The target is a bacterial PD(D/E)XK endonuclease domain-containing protein, or possibly one domain of it, and the starting design is a helical minibinder of 70 residues. All structures and effects on binding here are a structure prediction model's presumably reasonable guesses, not measurements.

Target: MASEFYILSVLHRLGVDATLTLGNKKSVDILVVRHAGDAVTVDVKGVAGKYDWPADNIRMTPNHRHFIAFVSYEGSFQDPTLLPSVWLVPYEEVAQFTKQYQGRKNVSRAVLTKNGESYRNAWHLLIEDTSTS

Starting design: MTPEERESAELFERVLDKKESLKNYISEEDFLFISYYLAALENPEFPITEKEVKLEKRIYRRAKKVLEAQ

The predicted pose of the binder on its target:
């Protein structure tokens, strides 16, 4: 819940109509209405430390209106003066950041950090309609 | 979280912090397991199986010896 509230609080500060689903829909934590008739959904995945995000439940089915927010507190979860690290990644682009071992799948922190700079704090992906570009 | 799980989590976080210096002594697969284990401890939707509990104990002992040798 902490990560979901953080994402929501940022979106609200940016003037975006965002609502928590409160677990009413699996793998959708936040609904964002960007414009009339234009809505996107966000799954929020948070970890307290500097480690990977479990991704076994990510199905890799294309969905142009779904995003995953990867949140890390960098080992400082209990320190309210420090902001978490956030990557906002389109669902269909998550696969490039995954690694597998023994039937499990993680989103790799190392790969996301090295190759995912364009998704770091990419709040514009949730507030802009990119379908017209 | 049990005292044993907390002890493992603290050691495993030290291992991940030193990943580059330890990569010749700890396999990539073990690093991936360590990351999964830490995330699963805080996130009950991701299970830790009995096989993984046993694997955690083996990796913990090895990682502890590697860190002590540094």
């Amino acid at each position: 819940m902490a990560s979901e509230f953080y994402i929501l609080s940022v979106l609200h500060r940016l003037g975006v109509d965002a609502t928590l689903t409160l677990g009413n829909k699996k793998s959708v934590d936040i609904l964002v209405v960007r414009h009339a008739g234009d809505a996107v959904t966000v799954d929020v995945k948070g970890v307290a430390g500097k480690y990977d995000w479990p991704a076994d439940n990510i199905r890799m089915t294309p969905n142009h209106r779904h995003f995953i927010a990867f949140v890390s507190y960098e080992g400082s979860f209990q320190d309210p003066t420090l902001l978490p690290s956030v990557w906002l990644v389109p669902y269909e682009e998550v696969a490039q950041f995954t690694k597998q071992y023994q039937g499990r799948k993680n989103v790799s922190r190392a790969v996301l950090t090295k190759n995912g700079e364009s998704y770091r704090n990419a709040w514009h992906l949730l507030i802009e309609d990119t379908s017209t570009s | 979280m049990t005292p044993e799980e907390r002890e493992s989590a603290e050691l495993f976080e030290r291992v991940l912090d030193k990943k580059e210096s330890l990569k010749n002594y700890i396999s990539e697969e073990d690093f991936l397991f360590i990351s999964y284990y830490l995330a699963a401890l805080e996130n009950p939707e991701f299970p830790i199986t009995e096989k993984e509990v046993k694997l955690e104990k083996r990796i913990y002992r090895r990682a502890k010896k590697v860190l002590e040798a540094q």

The binder lays its second helix across two stretches of the target, one from V47 to N57 and the other from K99 to N106. Early in that helix, binder E28 forms a salt bridge with target K99, while binder E29, L32, F33 and Y36 gather around target Y101. Further along, binder S35 rests on target D52, and binder L38, A39 and E42 meet target Y51. From outside this helix, binder L16 also touches Y51, binder F46 lies against target P54 and N57, and binder E52 pairs with target R104.

The first trial is E42→Q. Binder E42 packs against target V47, A48 and Y51, and hydrogen-bonds to Y51 and the backbone of A48. Here the mutation lowers predicted binding. The model cannot place the variant with confidence, so there are no new contacts to read. Glutamine is nearly the same shape as glutamate but neutral, which suggests that the charged carboxylate matters, perhaps as a stronger acceptor for a backbone NH.

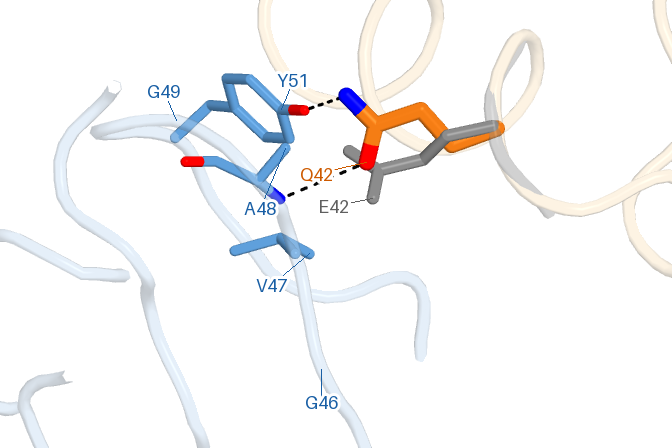
E42→Q near target V47, A48 and Y51, with the old side chain gray, the new one orange and target residues blue. Here and below, any dashes link polar atoms that lie close in one sampled model; the text goes by what most predictions agree on, which may be fewer bonds.

Trial 2 is Y36→F. Binder Y36, in the second helix, lies against target P54, Y101 and R104 and hydrogen-bonds to R104. The variant shows improved predicted binding and becomes the running best. F36 keeps P54 and R104 but gives up Y101 and the hydrogen bond. Elsewhere, the backbone of binder P47 gains a hydrogen bond to R104, and binder E29 lets go of target Q102. Removing the hydroxyl may let R104 settle against the ring and find another partner.

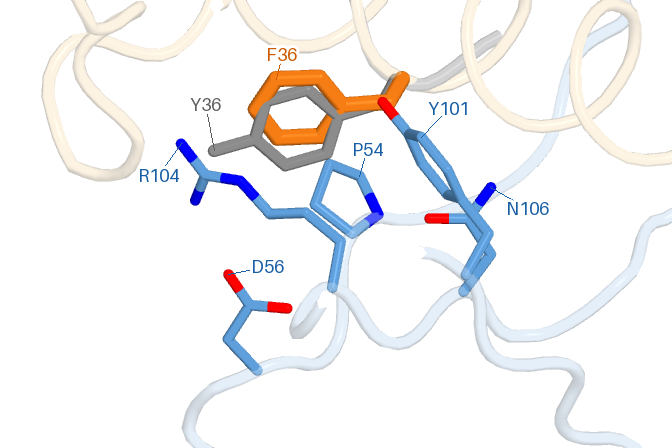
Y36→F among target P54, Y101, R104 and N106.

Trial 3 adds L32→F, one helical turn earlier. The leucine touches target K99 and Y101, and its backbone hydrogen-bonds to target N106. Against the target, this variant is predicted to perform better than the running best, so F32 is carried forward with F36. The ring retains those contacts and extends to target Q100, R104, K105 and N106, although binder F33 leaves Y101. Long polar side chains have nonpolar stems, and a broad, flat ring probably covers them better than leucine can.

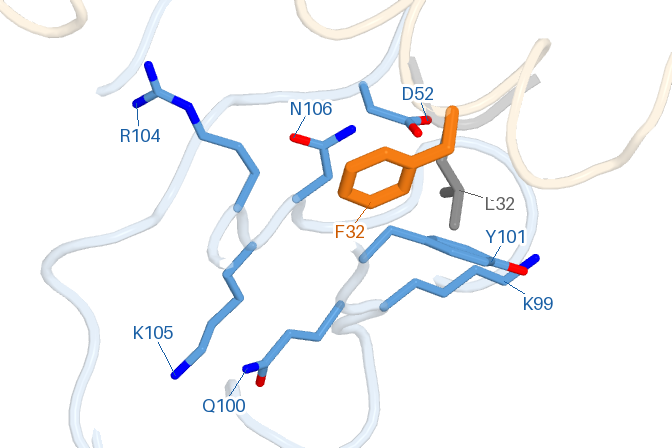
L32→F beside target K99, Y101, R104 and N106.

Trial 4 tries F32→P, replacing the ring that spans target K99 to Y101 and R104 to N106. Swapping in proline is expected to leave a much weaker binder. P32 packs only on Y101, with backbone hydrogen bonds to Y101 and N106. Binder F33 and F36 now touch Y101, while E29 loses it. The lost coverage is a likely cause, and proline, lacking a backbone NH, may also distort the helix.

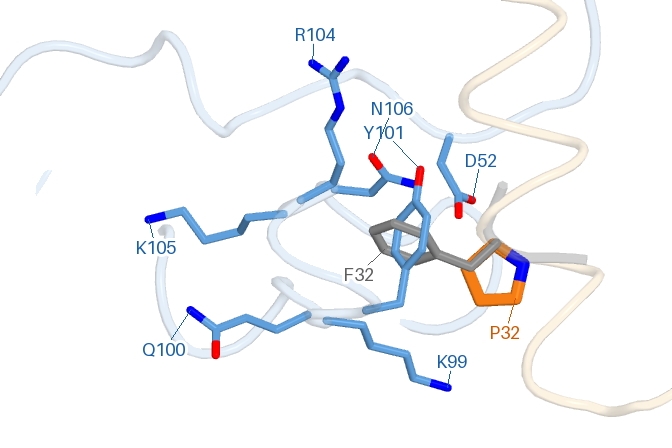
F32→P beside target K99, Y101, R104 and N106.

Trial 5, E45→I, moves to the loop after the second helix, where binder E45 only grazes target N57. Here the mutation reduces predicted binding. I45 makes no lasting contact with the target, so the interface offers little explanation. An exposed hydrophobic side chain may simply suit this loop less well than a charged one.

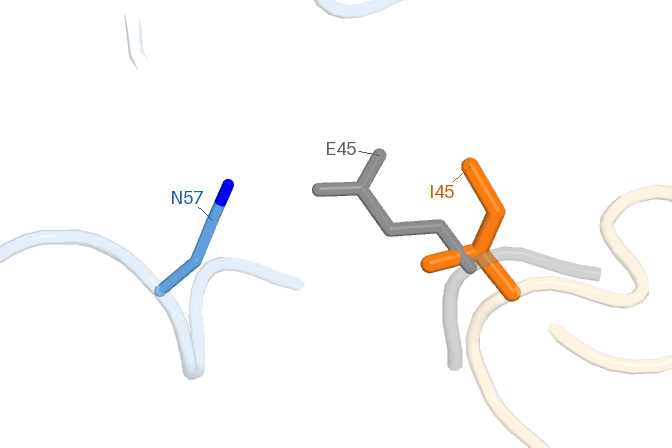
E45→I near target N57.

Trial 6 is E42→Y. In the running best, binder E42 sits against target V47 and A48 and still hydrogen-bonds to Y51 and the A48 backbone. The variant shows greatly reduced predicted binding. As with glutamine, no reliable bound arrangement emerges. Both replacements remove the carboxylate, and the bulky ring may also be hard to accommodate.

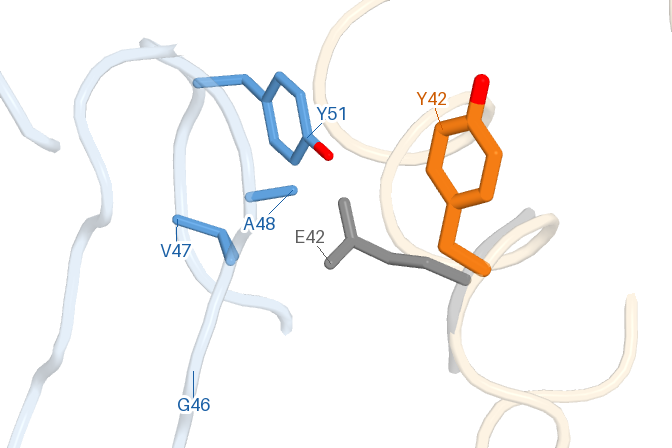
E42→Y near target V47, A48 and Y51.

In trial 7, F32→T exchanges the binder's ring on the target's K99 to N106 stretch for a small polar side chain. The variant is predicted to perform far worse than the running best. T32 keeps the backbone hydrogen bond to N106 but packs only on Y101. Binder F33 regains Y101, and binder S35 loses a hydrogen bond to the backbone of target D52. Threonine seems too short to fill the site, and its branching near the backbone is unfavorable in helices.

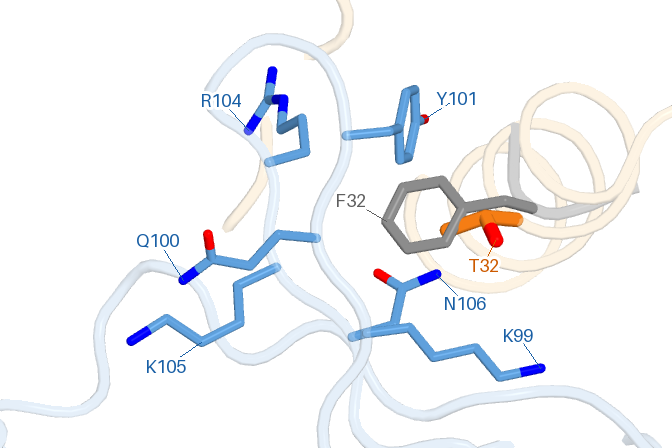
F32→T beside target K99, Y101, R104 and N106.

Trial 8 is F36→E, at the binder ring that rests on target P54 and R104. Swapping in glutamate should, by the prediction, leave a far weaker binder. E36 forms a salt bridge with R104 but loses P54, and the backbone bond from binder F32 to target N106 disappears. A charge pair must pay for the water it displaces, and this one apparently cannot make up for the ring's packing.

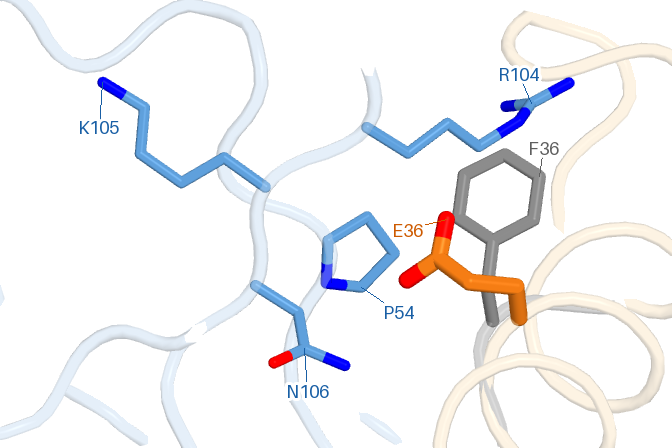
F36→E among target P54, R104 and N106.

Trial 9, F36→S, puts a much smaller residue in place of the same ring on target P54 and R104. Here the mutation sharply lowers predicted binding. S36 hydrogen-bonds to target N106 and binder F46 picks up target N57, but the ring's packing is gone, as is the F32 backbone bond to N106. With tyrosine, glutamate and serine all behind phenylalanine, position 36 appears to favor nonpolar bulk over polar bonds.

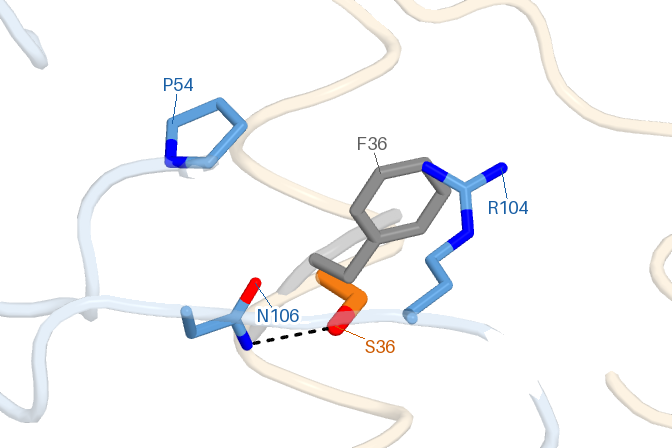
F36→S among target P54, R104 and N106.

Trial 10, F32→Y, adds a hydroxyl to the binder ring lying on target K99 to Y101 and R104 to N106. The variant shows much reduced predicted binding. Y32 retains the packing except at K105 and hydrogen-bonds to the backbone of K99, R104 and N106, while binder F46 gains target N57. These contacts look favorable and do not explain the drop. Possibly the site is too snug for a hydroxyl, or burying it costs more than the bonds return.

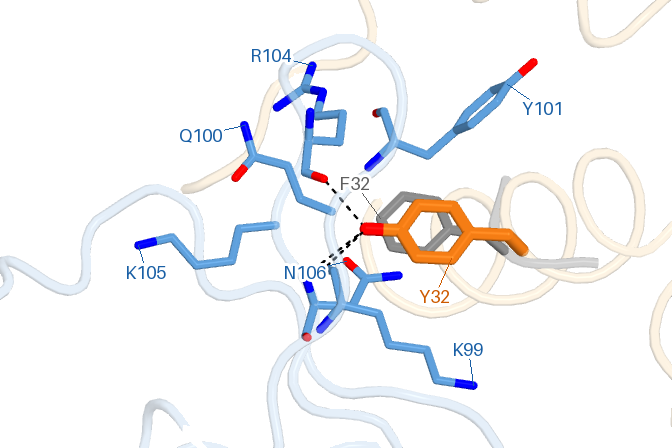
F32→Y beside target K99, Y101, R104 and N106.

Trial 11 is F32→M, a flexible hydrophobic chain in place of the binder ring that reaches from target K99 across to N106. Against the target, this variant is predicted to do far worse than the running best. M32 covers K99, Q100 and Y101, with a backbone hydrogen bond to Y101, but abandons R104 through N106. Binder F33 and F36 gain Y101 as E29 loses it. Hydrophobicity alone seems insufficient, and the ring's shape probably lets it touch both sides of this hairpin.

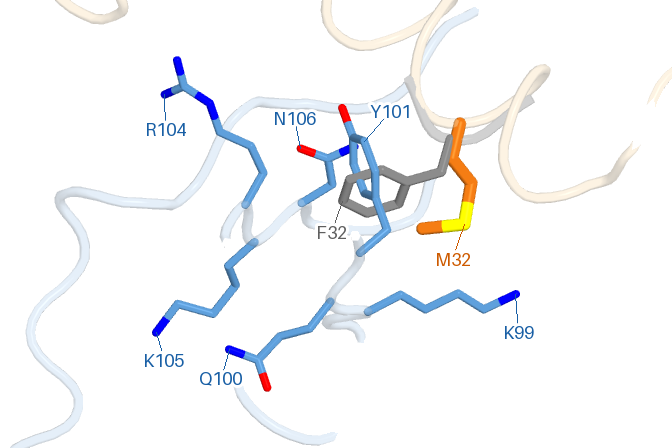
F32→M beside target K99, Y101, R104 and N106.

Trial 12 is F46→Y, in the binder loop, where F46 now lies on target P54 and D56. Swapping in tyrosine is predicted to leave about as good a binder, and the running best keeps F46. Y46 preserves that packing, adds target N57 and hydrogen-bonds to the P54 backbone. The new bond may merely replace one that water would otherwise supply.

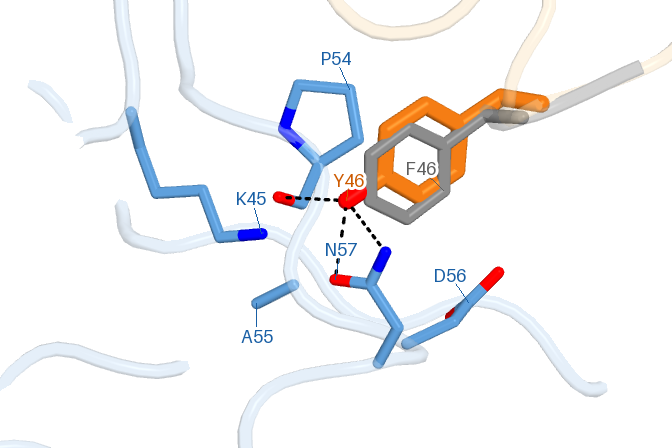
F46→Y near target P54, D56 and N57.

Trial 13, L38→F, enlarges a second-helix residue that packs against target Y51. Here the mutation lowers predicted binding greatly. F38 still meets Y51, but its surroundings rearrange. In the first helix, binder A9 and E13 gain Y51 and binder D17 pairs with target K50. In the second, binder S35 loses its bond to the target's D52 backbone, A39 leaves Y51 and E42 leaves target V47. The larger ring may wedge the main binding helix out of position.

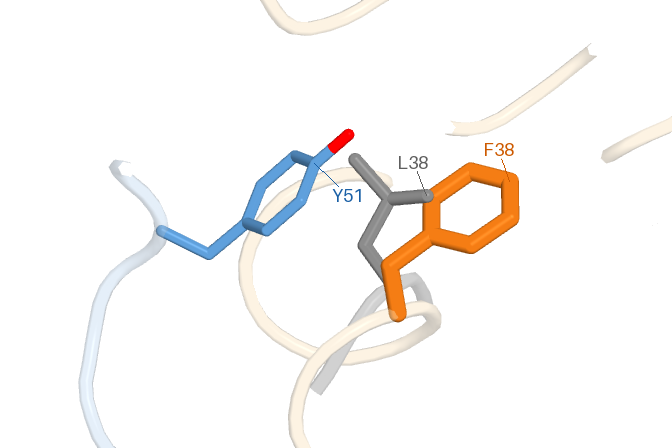
L38→F against target Y51.

Trial 14 is E42→W, replacing the binder glutamate that touches target V47 and A48 and bonds to Y51 and the A48 backbone. The variant shows reduced binding in the prediction. W42 spreads over target G46, V47, A48, Y73 and F77, but both hydrogen bonds vanish, along with the one from binder F32 to target N106. Extra surface apparently does not replace the carboxylate, which every substitution tried here removes.

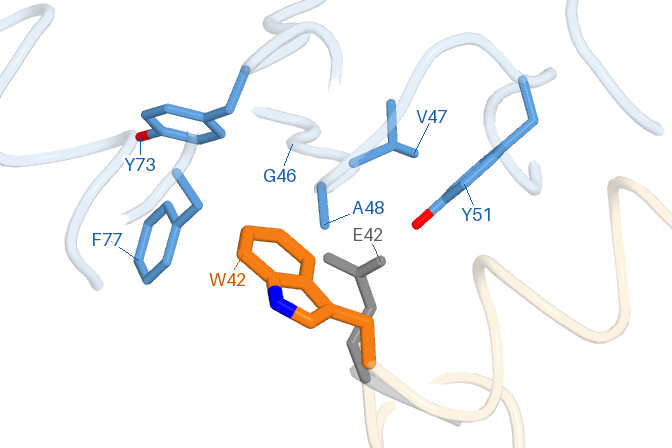
E42→W near target V47, A48, Y51, Y73 and F77.

Trial 15 is E56→Y, in the third helix, where binder E56 has no consistent contact with the target. This variant is predicted to perform better than the running best, and Y56 joins F32 and F36. The tyrosine makes no consistent contact either. Elsewhere, binder E13 gains a hydrogen bond to target Y51 as E42 loses its own, and binder F33 packs on target Y101 and Q102. Any benefit is presumably indirect, perhaps through how the binder's helices sit together, but the contacts do not establish a cause.

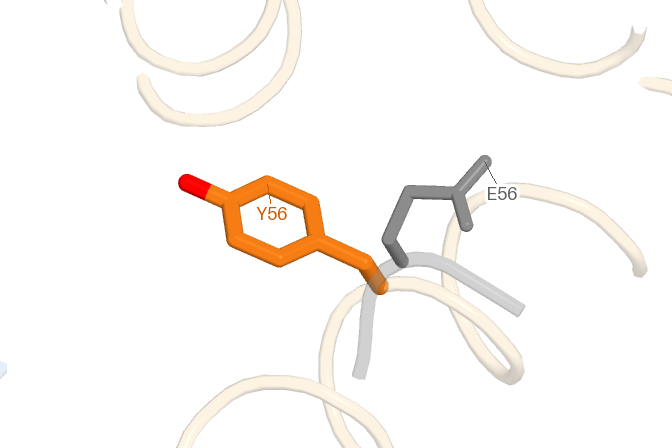
E56→Y, with no target residue close enough to be drawn.

Trial 16, L55→A, shortens the neighboring binder residue, which just brushes target Q102. Swapping in alanine is expected to leave a roughly equal binder, and L55 stays in the running best. A55 makes no persistent target contact, suggesting that the light touch on Q102 contributes little.

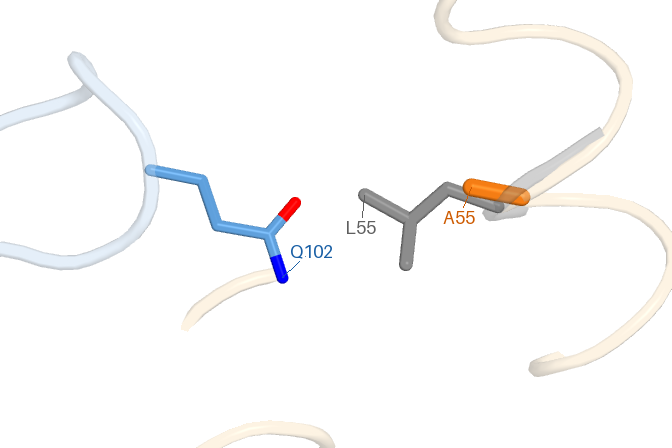
L55→A near target Q102.

Trial 17, F32→L, restores the original residue in place of the binder ring covering target K99 to Y101 and R104 to N106. Here the mutation lowers predicted binding. L32 packs only on K99 and Y101, with backbone hydrogen bonds to Y101 and N106. Binder E29 gains packing on target Q102, and E42 recovers target Y51 as E13 loses its bond there, while binder F33 leaves R104. This mirrors trial 3 and again suggests that the ring's wider reach matters.

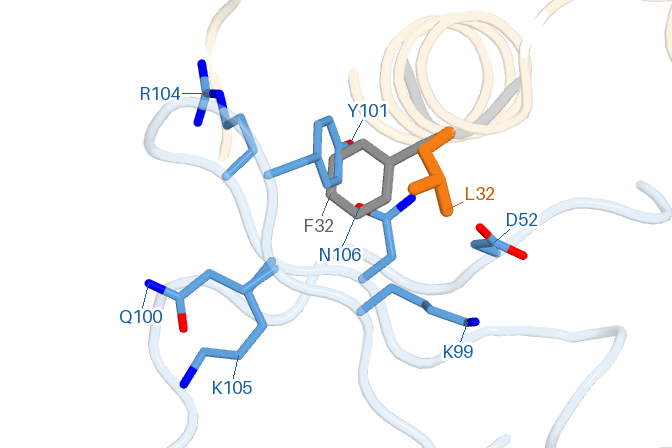
F32→L beside target K99, Y101, R104 and N106.

The best design overall is L32→F/Y36→F/E56→Y. It is predicted to bind far better than the starting design, and its interface is modelled with confidence.

Final design: MTPEERESAELFERVLDKKESLKNYISEEDFFFISFYLAALENPEFPITEKEVKLYKRIYRRAKKVLEAQ

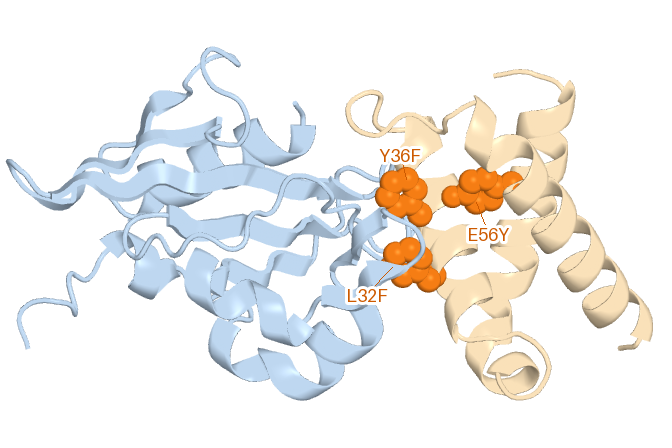
The whole final complex, with the target pale blue, the binder pale orange and the side chains that differ from the start as orange spheres.

For this target, the predictions favor a helix presenting two phenylalanines a turn apart. Binder F32 covers the target's K99 to N106 hairpin, and binder F36 lies between target P54 and R104. Smaller, flexible or polar replacements at 32, and polar ones at 36, fare worse even when they add hydrogen bonds or a salt bridge. Further along, the predictions favor leucine over a bulkier ring at binder 38, beside target Y51, and glutamate over an amide or an aromatic at binder 42, by the backbone of target A48.

Around this core, salt bridges from binder E28 to target K99 and from binder E52 to target R104 are present in both the starting and final designs, though neither is tested. Binder 46 accepts phenylalanine or tyrosine, 55 tolerates alanine, 45 prefers glutamate to isoleucine, and tyrosine at 56 appears to help from outside the interface. Above all, the predictions warn against trading the close fit of the two rings, or the carboxylate at 42, for additional contacts.